# Mutating a nanobody against a Halobacillus IDEAL domain-containing protein

A phenylalanine, set between an arginine and a tyrosine on a helix rich in acidic residues, is the landmark of this site on an IDEAL domain-containing protein from Halobacillus. The binder is a 123-residue nanobody, numbered sequentially along its chain. All structures and outcomes here are computed, with binding judged from modelled interfaces and never measured.

Target: MNDQEKEKFDQLLSSLRKAKSMEETRFYFDLIQDYLNTLQIEKGSVYKRMNAEELMQFEILKQQMLAASDKKEVTYFEKQIHDLITRVNLSKT

Starting nanobody: QVQLQESGGGLVQAGDSLRLSCAASGRTSGIPRMGWFRQAPGKEREFVAASGKKTYITDSVKGRFTISRNNAKNTVYLQMNSLKPEDTAVYYCVAYVFTTNRYTSPLLLYEYWGQGTQVTVSS

Here is the predicted structure of the unmutated complex.
């Protein structure tokens, strides 16, 4: 993920964080998954850079976010997903 | 570039129905994800509905509004039934589009907005 792609990803995360209803939040989550999947197909993805612990943590956070019953829970798990992806991107050499 | 054109707004009475349309024109590399926001006077813009992998509809209009889509025309529709004065707003179409050339970097997601169409519901 280059700097321009990361900027667009960060804009989608900001939109997700600012969403005021669960339906709007789920729509932005759908867009984020679509974007990451498209990047995975075209350029390799952050998924391929994750170790086994990071992949397990990512899948757990994703399931928790999908199961969340209110916006505060979604925001909490979104922040943890963002931090994980940022750490994975920064750890590459 | 993508341009969005909304249509179908107007002045109606409470209980009436309206159908909004939004057509996306210009170059797209795929089927854009499209939806609707609205802004009432003195209020912040709020999400109404979107068509992505599935449909998303805000709770305040569930059961009254339905979103549908014609992918061949890159057009999204908002069917608004049982309109209330509280639905009075400017309705904005939004589209999210990937850049068209997958073989060149970067692959970017762009957000486009229409100019809006006025819906006024009188009691």
């Amino acid at each position: 993920m280059n700097d321009q792609e990361k900027e667009k990803f960060d804009q989608l995360l900001s939109s997700l964080r600012k969403a005021k209803s669960m339906e709007e939040t789920r729509f932005y989550f759908d867009l984020i998954q679509d974007y990451l999947n498209t990047l995975q197909i075209e350029k390799g993805s952050v998924y391929k850079r994750m170790n086994a612990e990071e992949l397990m943590q990512f899948e757990i956070l994703k399931q928790q976010m999908l199961a969340a019953s209110d916006k505060k829970e979604v925001t909490y798990f979104e922040k943890q997903i963002h931090d994980l992806i940022t750490r994975v991107n920064l750890s590459k050499t | 570039q993508v341009q969005l054109q909304e249509s179908g707004g107007g002045l109606v009475q409470a209980g009436d129905s309206l159908r909004l349309s939004c057509a996306a024109s210009g170059r797209t590399s795929g089927i854009p994800r499209m939806g609707w926001f609205r802004q009432a006077p003195g209020k912040e813009r709020e999400f109404v509905a979107a068509s992505g992998k599935k449909t998303y509809i805000t709770d305040s209009v569930k059961g009254r509004f339905t979103i549908s889509r014609n992918n061949a025309k890159n057009t999204v529709y908002l069917q608004m039934n049982s309109l209330k004065p509280e639905d009075t707003a400017v309705y904005y179409c939004v589209a999210y589009v990937f850049t068209t050339n997958r073989y060149t970097s970067p692959l970017l997601l762009y957000e486009y907005w229409g100019q809006g169409t006025q819906v006024t519901v009188s009691s």

The starting design has no reliably modelled position on the target. Each step mutates the current lead and is compared with it.

## Step 1: arginine in place of Ile57

This CDR2 mutation leaves predicted binding unchanged, and the starting design stays. Arg57 hydrogen-bonds to target Glu23, but the bond involves backbone and says little for the new side chain.

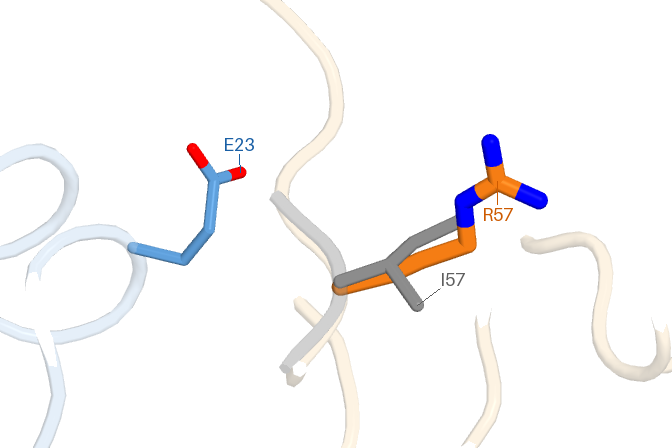
Arginine in place of Ile57 near target Glu23, with old side chains in gray, new ones in orange and target residues in blue. Throughout, dashed lines are the polar contacts of just the one model drawn; the text follows the consensus of the predictions, so the two can differ.

## Step 2: arginine in place of Tyr56, isoleucine in place of Pro106

The pair ranks about the same and is dropped. In CDR2, Arg56 lies against target Arg26 and Phe27 and forms a salt bridge with Asp30, though repulsion from Arg26 may offset that. In CDR3, Ile106 touches target Asn2, Gln4 and Glu5.

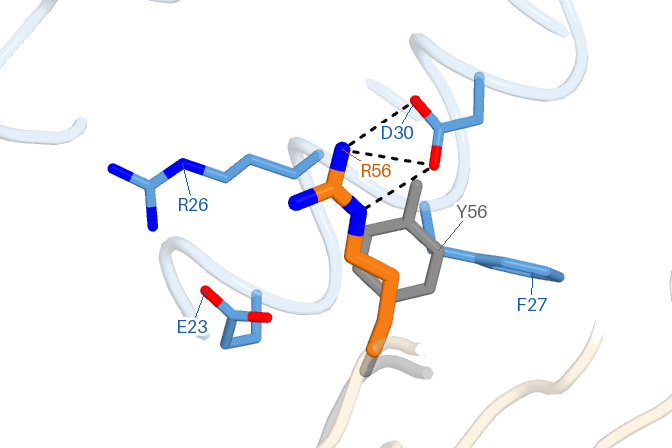
Arginine in place of Tyr56, with target Glu23, Arg26, Phe27 and Asp30.

## Step 3: tyrosine in place of Pro106, tryptophan in place of Tyr110

Predicted binding is essentially unchanged by these CDR3 mutations, and neither is kept. The nanobody's placement remains uncertain, so there are no dependable contacts to interpret.

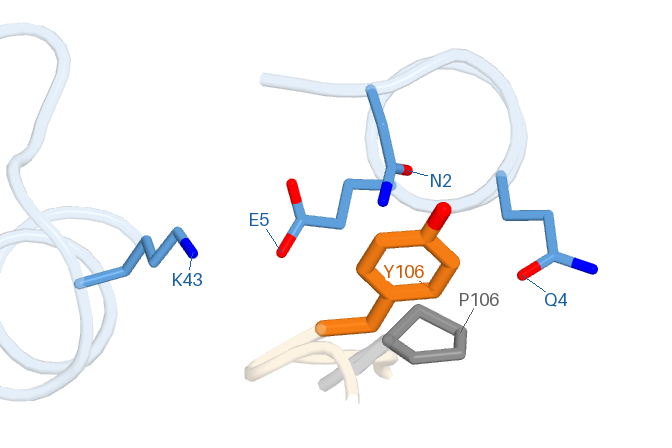
Tyrosine in place of Pro106, with target Asn2, Gln4, Glu5 and Lys43.

## Step 4: arginine in place of Pro32

The modelled interface improves greatly, and this CDR1 variant becomes the current lead. The nanobody now docks convincingly, with Arg32 forming a salt bridge to target Asp34. A long, positive side chain suits this acidic stretch, and removing proline may also free the loop.

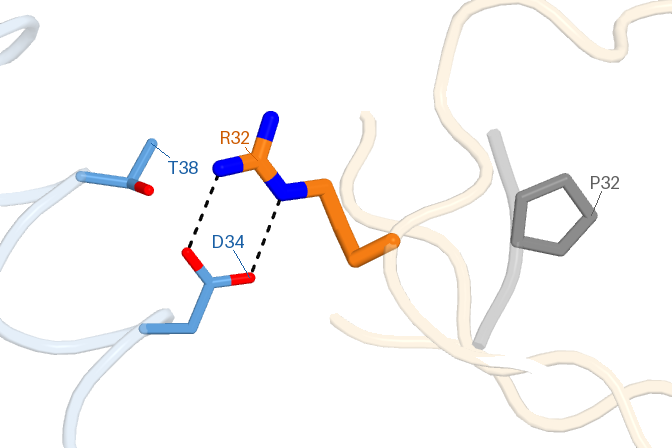
Arginine in place of Pro32, with target Asp34 and Thr38.

## Step 5: alanine in place of Leu109

This CDR3 mutation ranks better and is carried forward. Leu109 touches target Leu12, Leu31 and Tyr35 and has a backbone hydrogen bond to Lys8, whereas alanine retains only Leu12 and Tyr35.

Nearby, binder Pro106 leaves target Gln4, but binder Leu108 reaches target Glu5 and binder Tyr110 reaches target Lys8. The smaller side chain may let the loop settle more comfortably.

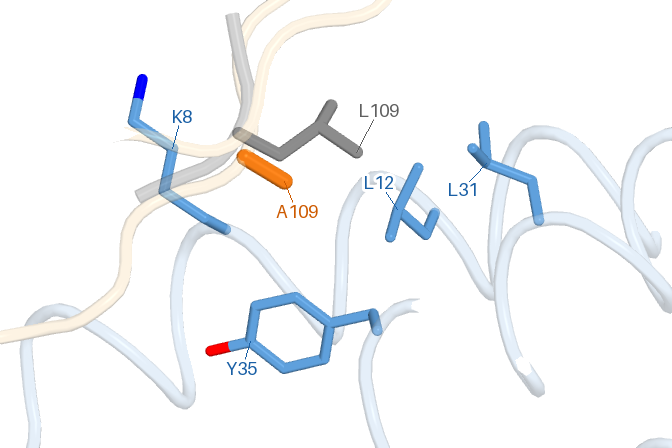
Alanine in place of Leu109, with target Lys8, Leu12, Leu31 and Tyr35.

## Step 6: glycine in place of Tyr56

Predicted binding is reduced, so tyrosine stays. Its ring covers target Arg26, Phe27 and Asp30, while glycine makes no lasting contact. Binder Ile57 also loses its backbone hydrogen bond to target Glu23, and binder Asp59 comes close to that same negative charge. The ring seems to help position its neighbours.

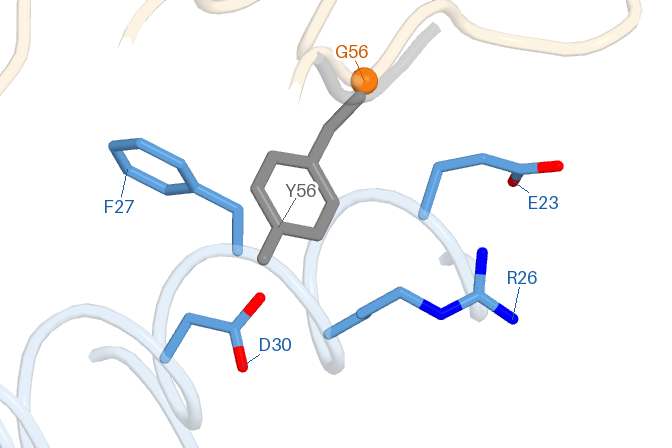
Glycine in place of Tyr56, with target Glu23, Arg26, Phe27 and Asp30.

## Step 7: glycine in place of Arg33

With this CDR1 mutation the modelled interface deteriorates, and arginine is retained. Arg33 rests against target Phe27, Leu31 and Asp34 and forms salt bridges with Asp30 and Asp34. Glycine offers neither reach nor charge and holds no consistent contact, which probably explains the loss.

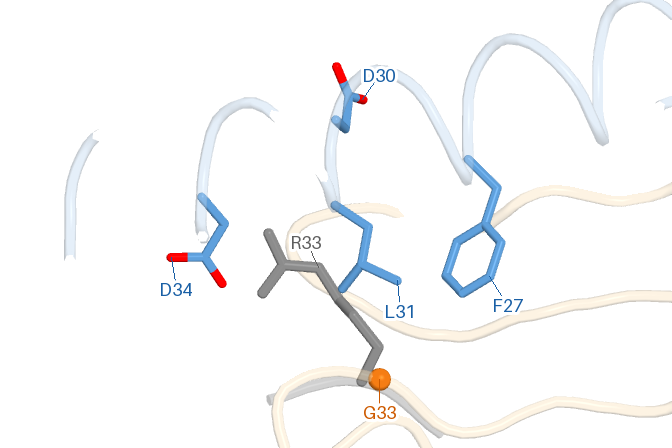
Glycine in place of Arg33, with target Phe27, Asp30, Leu31 and Asp34.

## Step 8: isoleucine in place of Leu107

Predicted binding is improved, giving a new current lead. Both versions of this CDR3 residue make backbone hydrogen bonds with target Glu5 and Tyr35 and touch Thr38 and Leu39. Isoleucine trades packing against Tyr35 for Glu42 and Lys43, so its earlier branch point may fit this helix more closely.

Binder Pro106 also regains target Gln4, while binder Ala109 loses target Leu12.

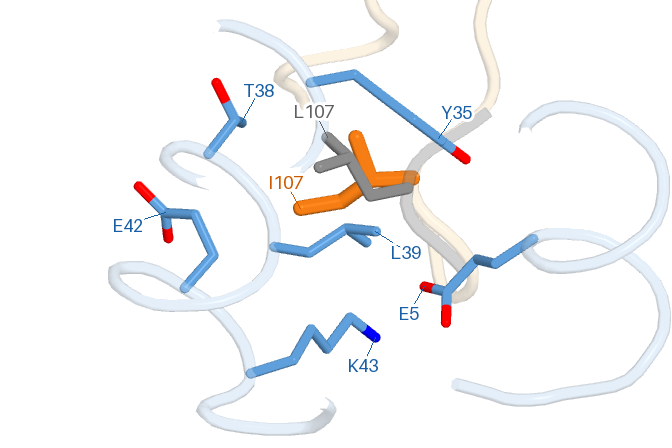
Isoleucine in place of Leu107, with target Glu5, Tyr35, Thr38, Leu39, Glu42 and Lys43.

## Step 9: arginine in place of Ile107

The variant ranks worse, and isoleucine stays. Arginine preserves the backbone hydrogen bonds, trades target Lys43 for Tyr35 and even adds a salt bridge to Glu42. A compact hydrophobic side chain beside target Leu39 appears to be worth more than that charge pair.

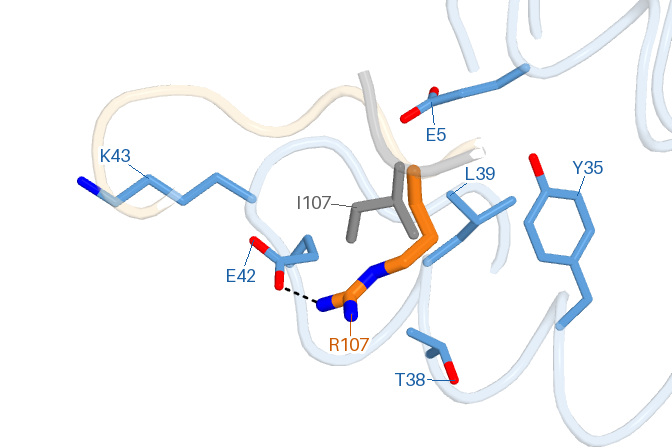
Arginine in place of Ile107, with target Glu5, Tyr35, Thr38, Leu39, Glu42 and Lys43.

## Step 10: leucine in place of Tyr56

The modelled interface deteriorates sharply, and the mutation is discarded. Leucine still touches target Arg26 and Phe27 but loses Asp30, which tyrosine both contacts and hydrogen-bonds in the current lead.

Target Asp30 also loses its salt bridge with binder Arg33 and its backbone hydrogen bond with binder Lys53. Arg33 slips off target Leu31, and binder Asp59 approaches target Glu23. Hydrophobicity alone seems insufficient here, although the contacts do not clearly explain why leucine costs more than glycine.

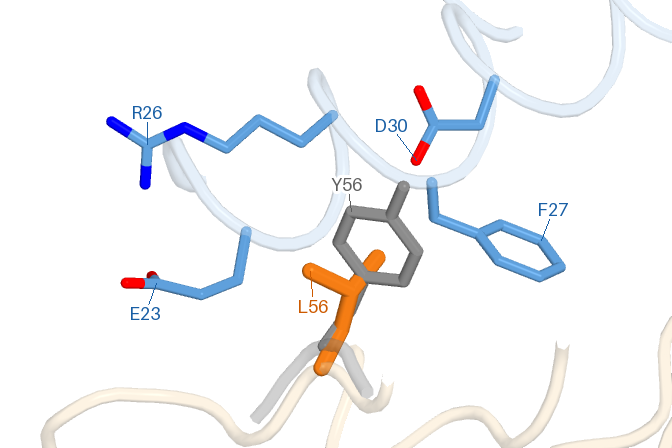
Leucine in place of Tyr56, with target Glu23, Arg26, Phe27 and Asp30.

## Step 11: asparagine in place of Arg32

Predicted binding is greatly reduced, so Arg32 remains. Shorter and neutral, asparagine only grazes target Leu31 and Asp34 and cannot make the salt bridge. Binder Arg33 loses its bridge to target Asp30 and its packing against Asp34, and binder Lys53 loses its bond to Asp30.

Binder Lys54 pairs with target Asp30 instead and binder Tyr56 reaches target Glu23, without making up the difference. Since asparagine also frees the loop of proline, the benefit in step 4 probably comes from arginine itself.

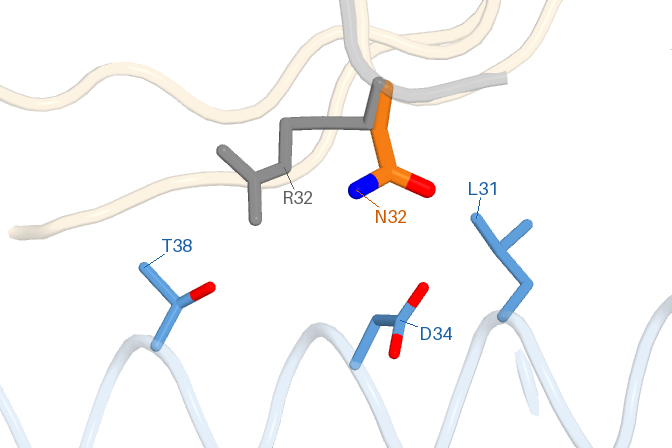
Asparagine in place of Arg32, with target Leu31, Asp34 and Thr38.

## Step 12: lysine in place of Tyr56, leucine in place of Ile107

Together these rank far worse and are dropped. Lys56 stays against target Arg26 and Phe27 and forms a salt bridge with Asp30, but binder Arg33 and Lys53 lose their bonds to that aspartate, and Arg33 leaves target Leu31.

Leu107 gives up target Glu42 and Lys43 for Tyr35, and binder Ala109 regains target Leu12. Step 8 suggests that leucine accounts for some of the loss, while lysine's share is not isolated.

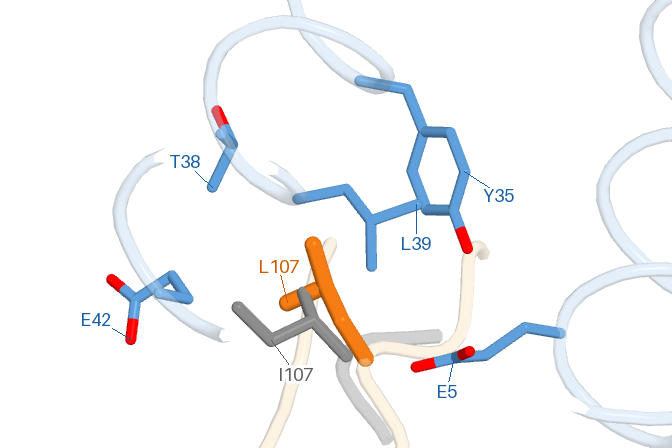
Leucine in place of Ile107, with the old binder laid onto the new pose beside target Glu5, Tyr35, Thr38, Leu39 and Glu42.

## Step 13: phenylalanine in place of Tyr96, serine in place of Pro106

The modelled interface improves, and both CDR3 mutations join the current lead. Phe96 keeps the ring's contacts with target Phe27, Tyr28 and Leu31, giving up the hydrogen bond to Tyr28. Where proline simply touches target Gln4 and Glu5, Ser106 hydrogen-bonds to Asn2 and Gln4.

Binder Arg33 loses target Leu31, and binder Lys53 its bond to target Asp30. Both new residues match their surroundings chemically, but neither can be credited alone.

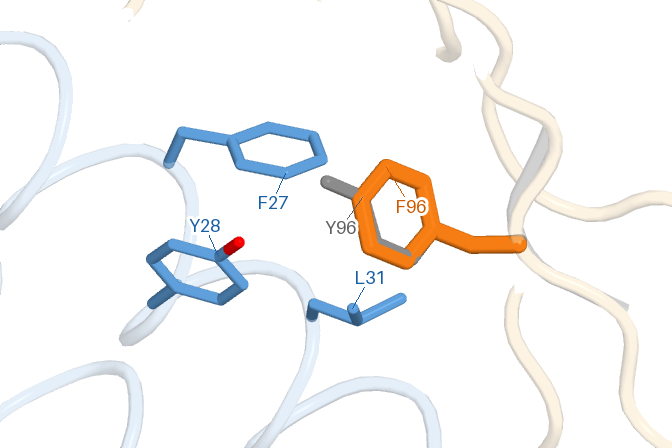
Phenylalanine in place of Tyr96, with target Phe27, Tyr28 and Leu31.

## Step 14: aspartate in place of Phe96

Predicted binding is sharply reduced, and phenylalanine stays. The ring's contacts with target Phe27, Tyr28 and Leu31 give way to a model with no trustworthy docking position. A small, charged group is probably costly to bury against this hydrophobic patch.

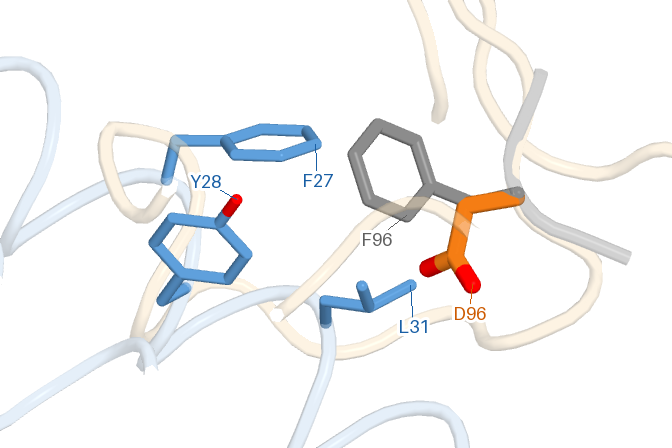
Aspartate in place of Phe96, laid onto the earlier pose beside target Phe27, Tyr28 and Leu31.

## Step 15: lysine in place of Arg33, arginine in place of Phe96

This combination ranks far worse and is set aside. The nanobody can no longer be placed reliably, so neither Arg33's bridges to target Asp30 and Asp34 nor Phe96's packing has a clear replacement. Charge at position 96 is a plausible cause, but lysine, with fewer hydrogen-bond donors than arginine, may contribute too.

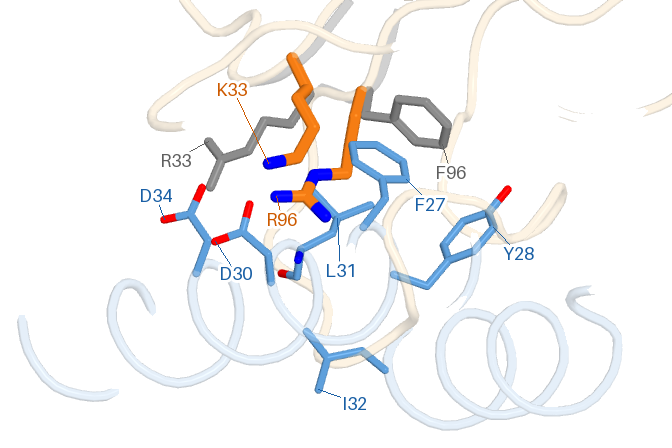
Lysine in place of Arg33 and arginine in place of Phe96, laid onto the earlier pose beside target Phe27, Tyr28, Asp30, Leu31, Ile32 and Asp34.

## Step 16: tryptophan in place of Leu108

The modelled interface deteriorates with this CDR3 mutation, so it is not kept. Leucine touches target Gln4, Glu5 and Lys8, whereas tryptophan meets only Gln4. Binder Ser106 loses its bond to target Gln4, and binder Tyr110 leaves target Lys8.

The bulky ring probably displaces the loop. Binder Arg33 and Lys53 recover target Leu31 and Asp30 respectively, but that does not compensate.

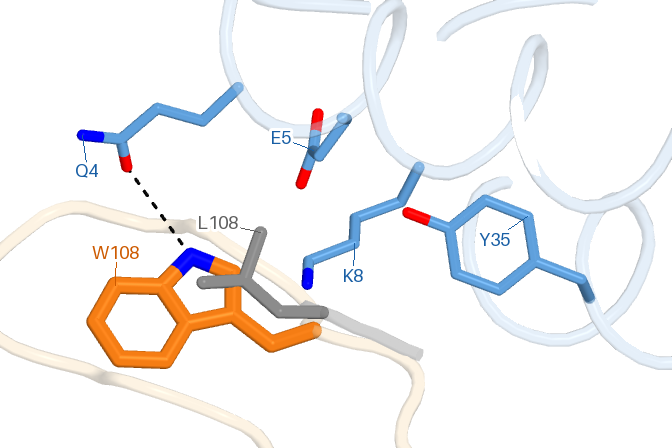
Tryptophan in place of Leu108, with target Gln4, Glu5, Lys8 and Tyr35.

## Step 17: threonine in place of Ala109

Predicted binding is about unchanged, and alanine remains. Threonine keeps the contact with target Tyr35 and adds a backbone hydrogen bond to Lys8. Binder Lys53 regains target Asp30, while binder Tyr110 loses target Lys8, so the gains and loss may cancel.

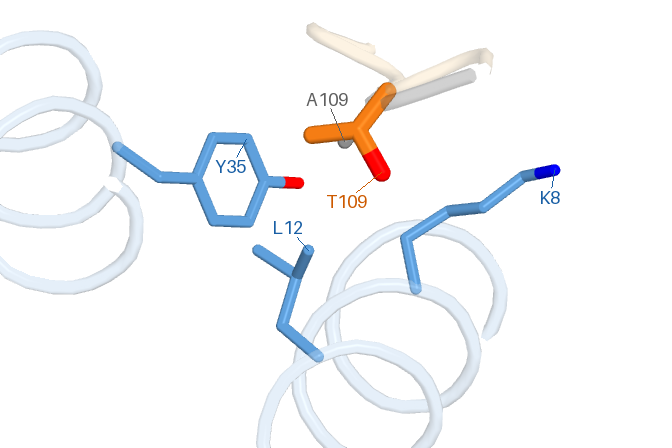
Threonine in place of Ala109, with target Lys8, Leu12 and Tyr35.

## Step 18: phenylalanine in place of Tyr56

The variant ranks level with the current lead and is not adopted. Phenylalanine loses the hydrogen bond to target Asp30 but still covers Arg26, Phe27 and Asp30, and also touches Glu23. Set beside glycine and leucine, this suggests the ring matters more than the hydroxyl.

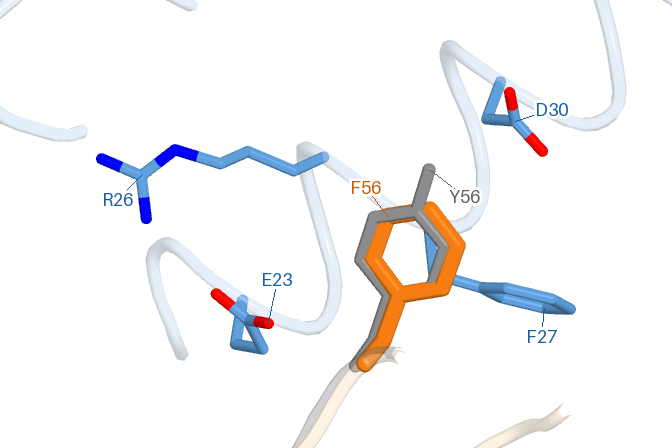
Phenylalanine in place of Tyr56, with target Glu23, Arg26, Phe27 and Asp30.

## The resulting design

The best design comes from step 13 and carries Arg32, Phe96, Ser106, Ile107 and Ala109. It ranks far better than the start, and its interface is modelled with confidence.

Final nanobody: QVQLQESGGGLVQAGDSLRLSCAASGRTSGIRRMGWFRQAPGKEREFVAASGKKTYITDSVKGRFTISRNNAKNTVYLQMNSLKPEDTAVYYCVAFVFTTNRYTSSILAYEYWGQGTQVTVSS

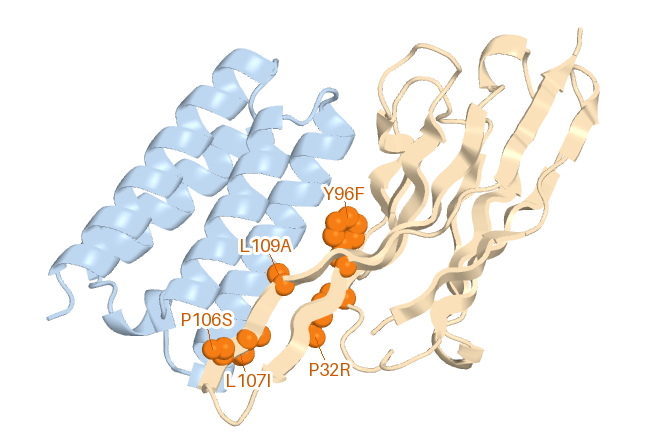
The final complex, with the target in pale blue, the binder in pale orange and side chains that differ from the start as orange spheres.

## What this target wants from a binder

The predictions favor aromatic rings around target Phe27. Binder position 56 takes tyrosine or phenylalanine, and position 96 suits a ring against target Phe27, Tyr28 and Leu31. Binder Phe47 and Phe98, both untested, extend this cover to target Glu24 and Tyr35 respectively. Beside the hydrophobic patch, target Asp30 and Asp34 call for long, positive side chains, supplied by arginines at binder positions 32 and 33.

Further along CDR3, the models favor modest size: isoleucine at 107 against target Thr38 and Leu39, leucine at 108, and alanine or threonine at 109. Serine at 106 suits the target's polar N-terminus, though its benefit is seen only alongside Phe96.

The predictions argue against shortening either CDR1 arginine, removing the ring at 56, putting charge at 96 or 107, and adding tryptophan's bulk at 108. A new salt bridge is not enough in these models when it comes at the expense of a well-fitting side chain.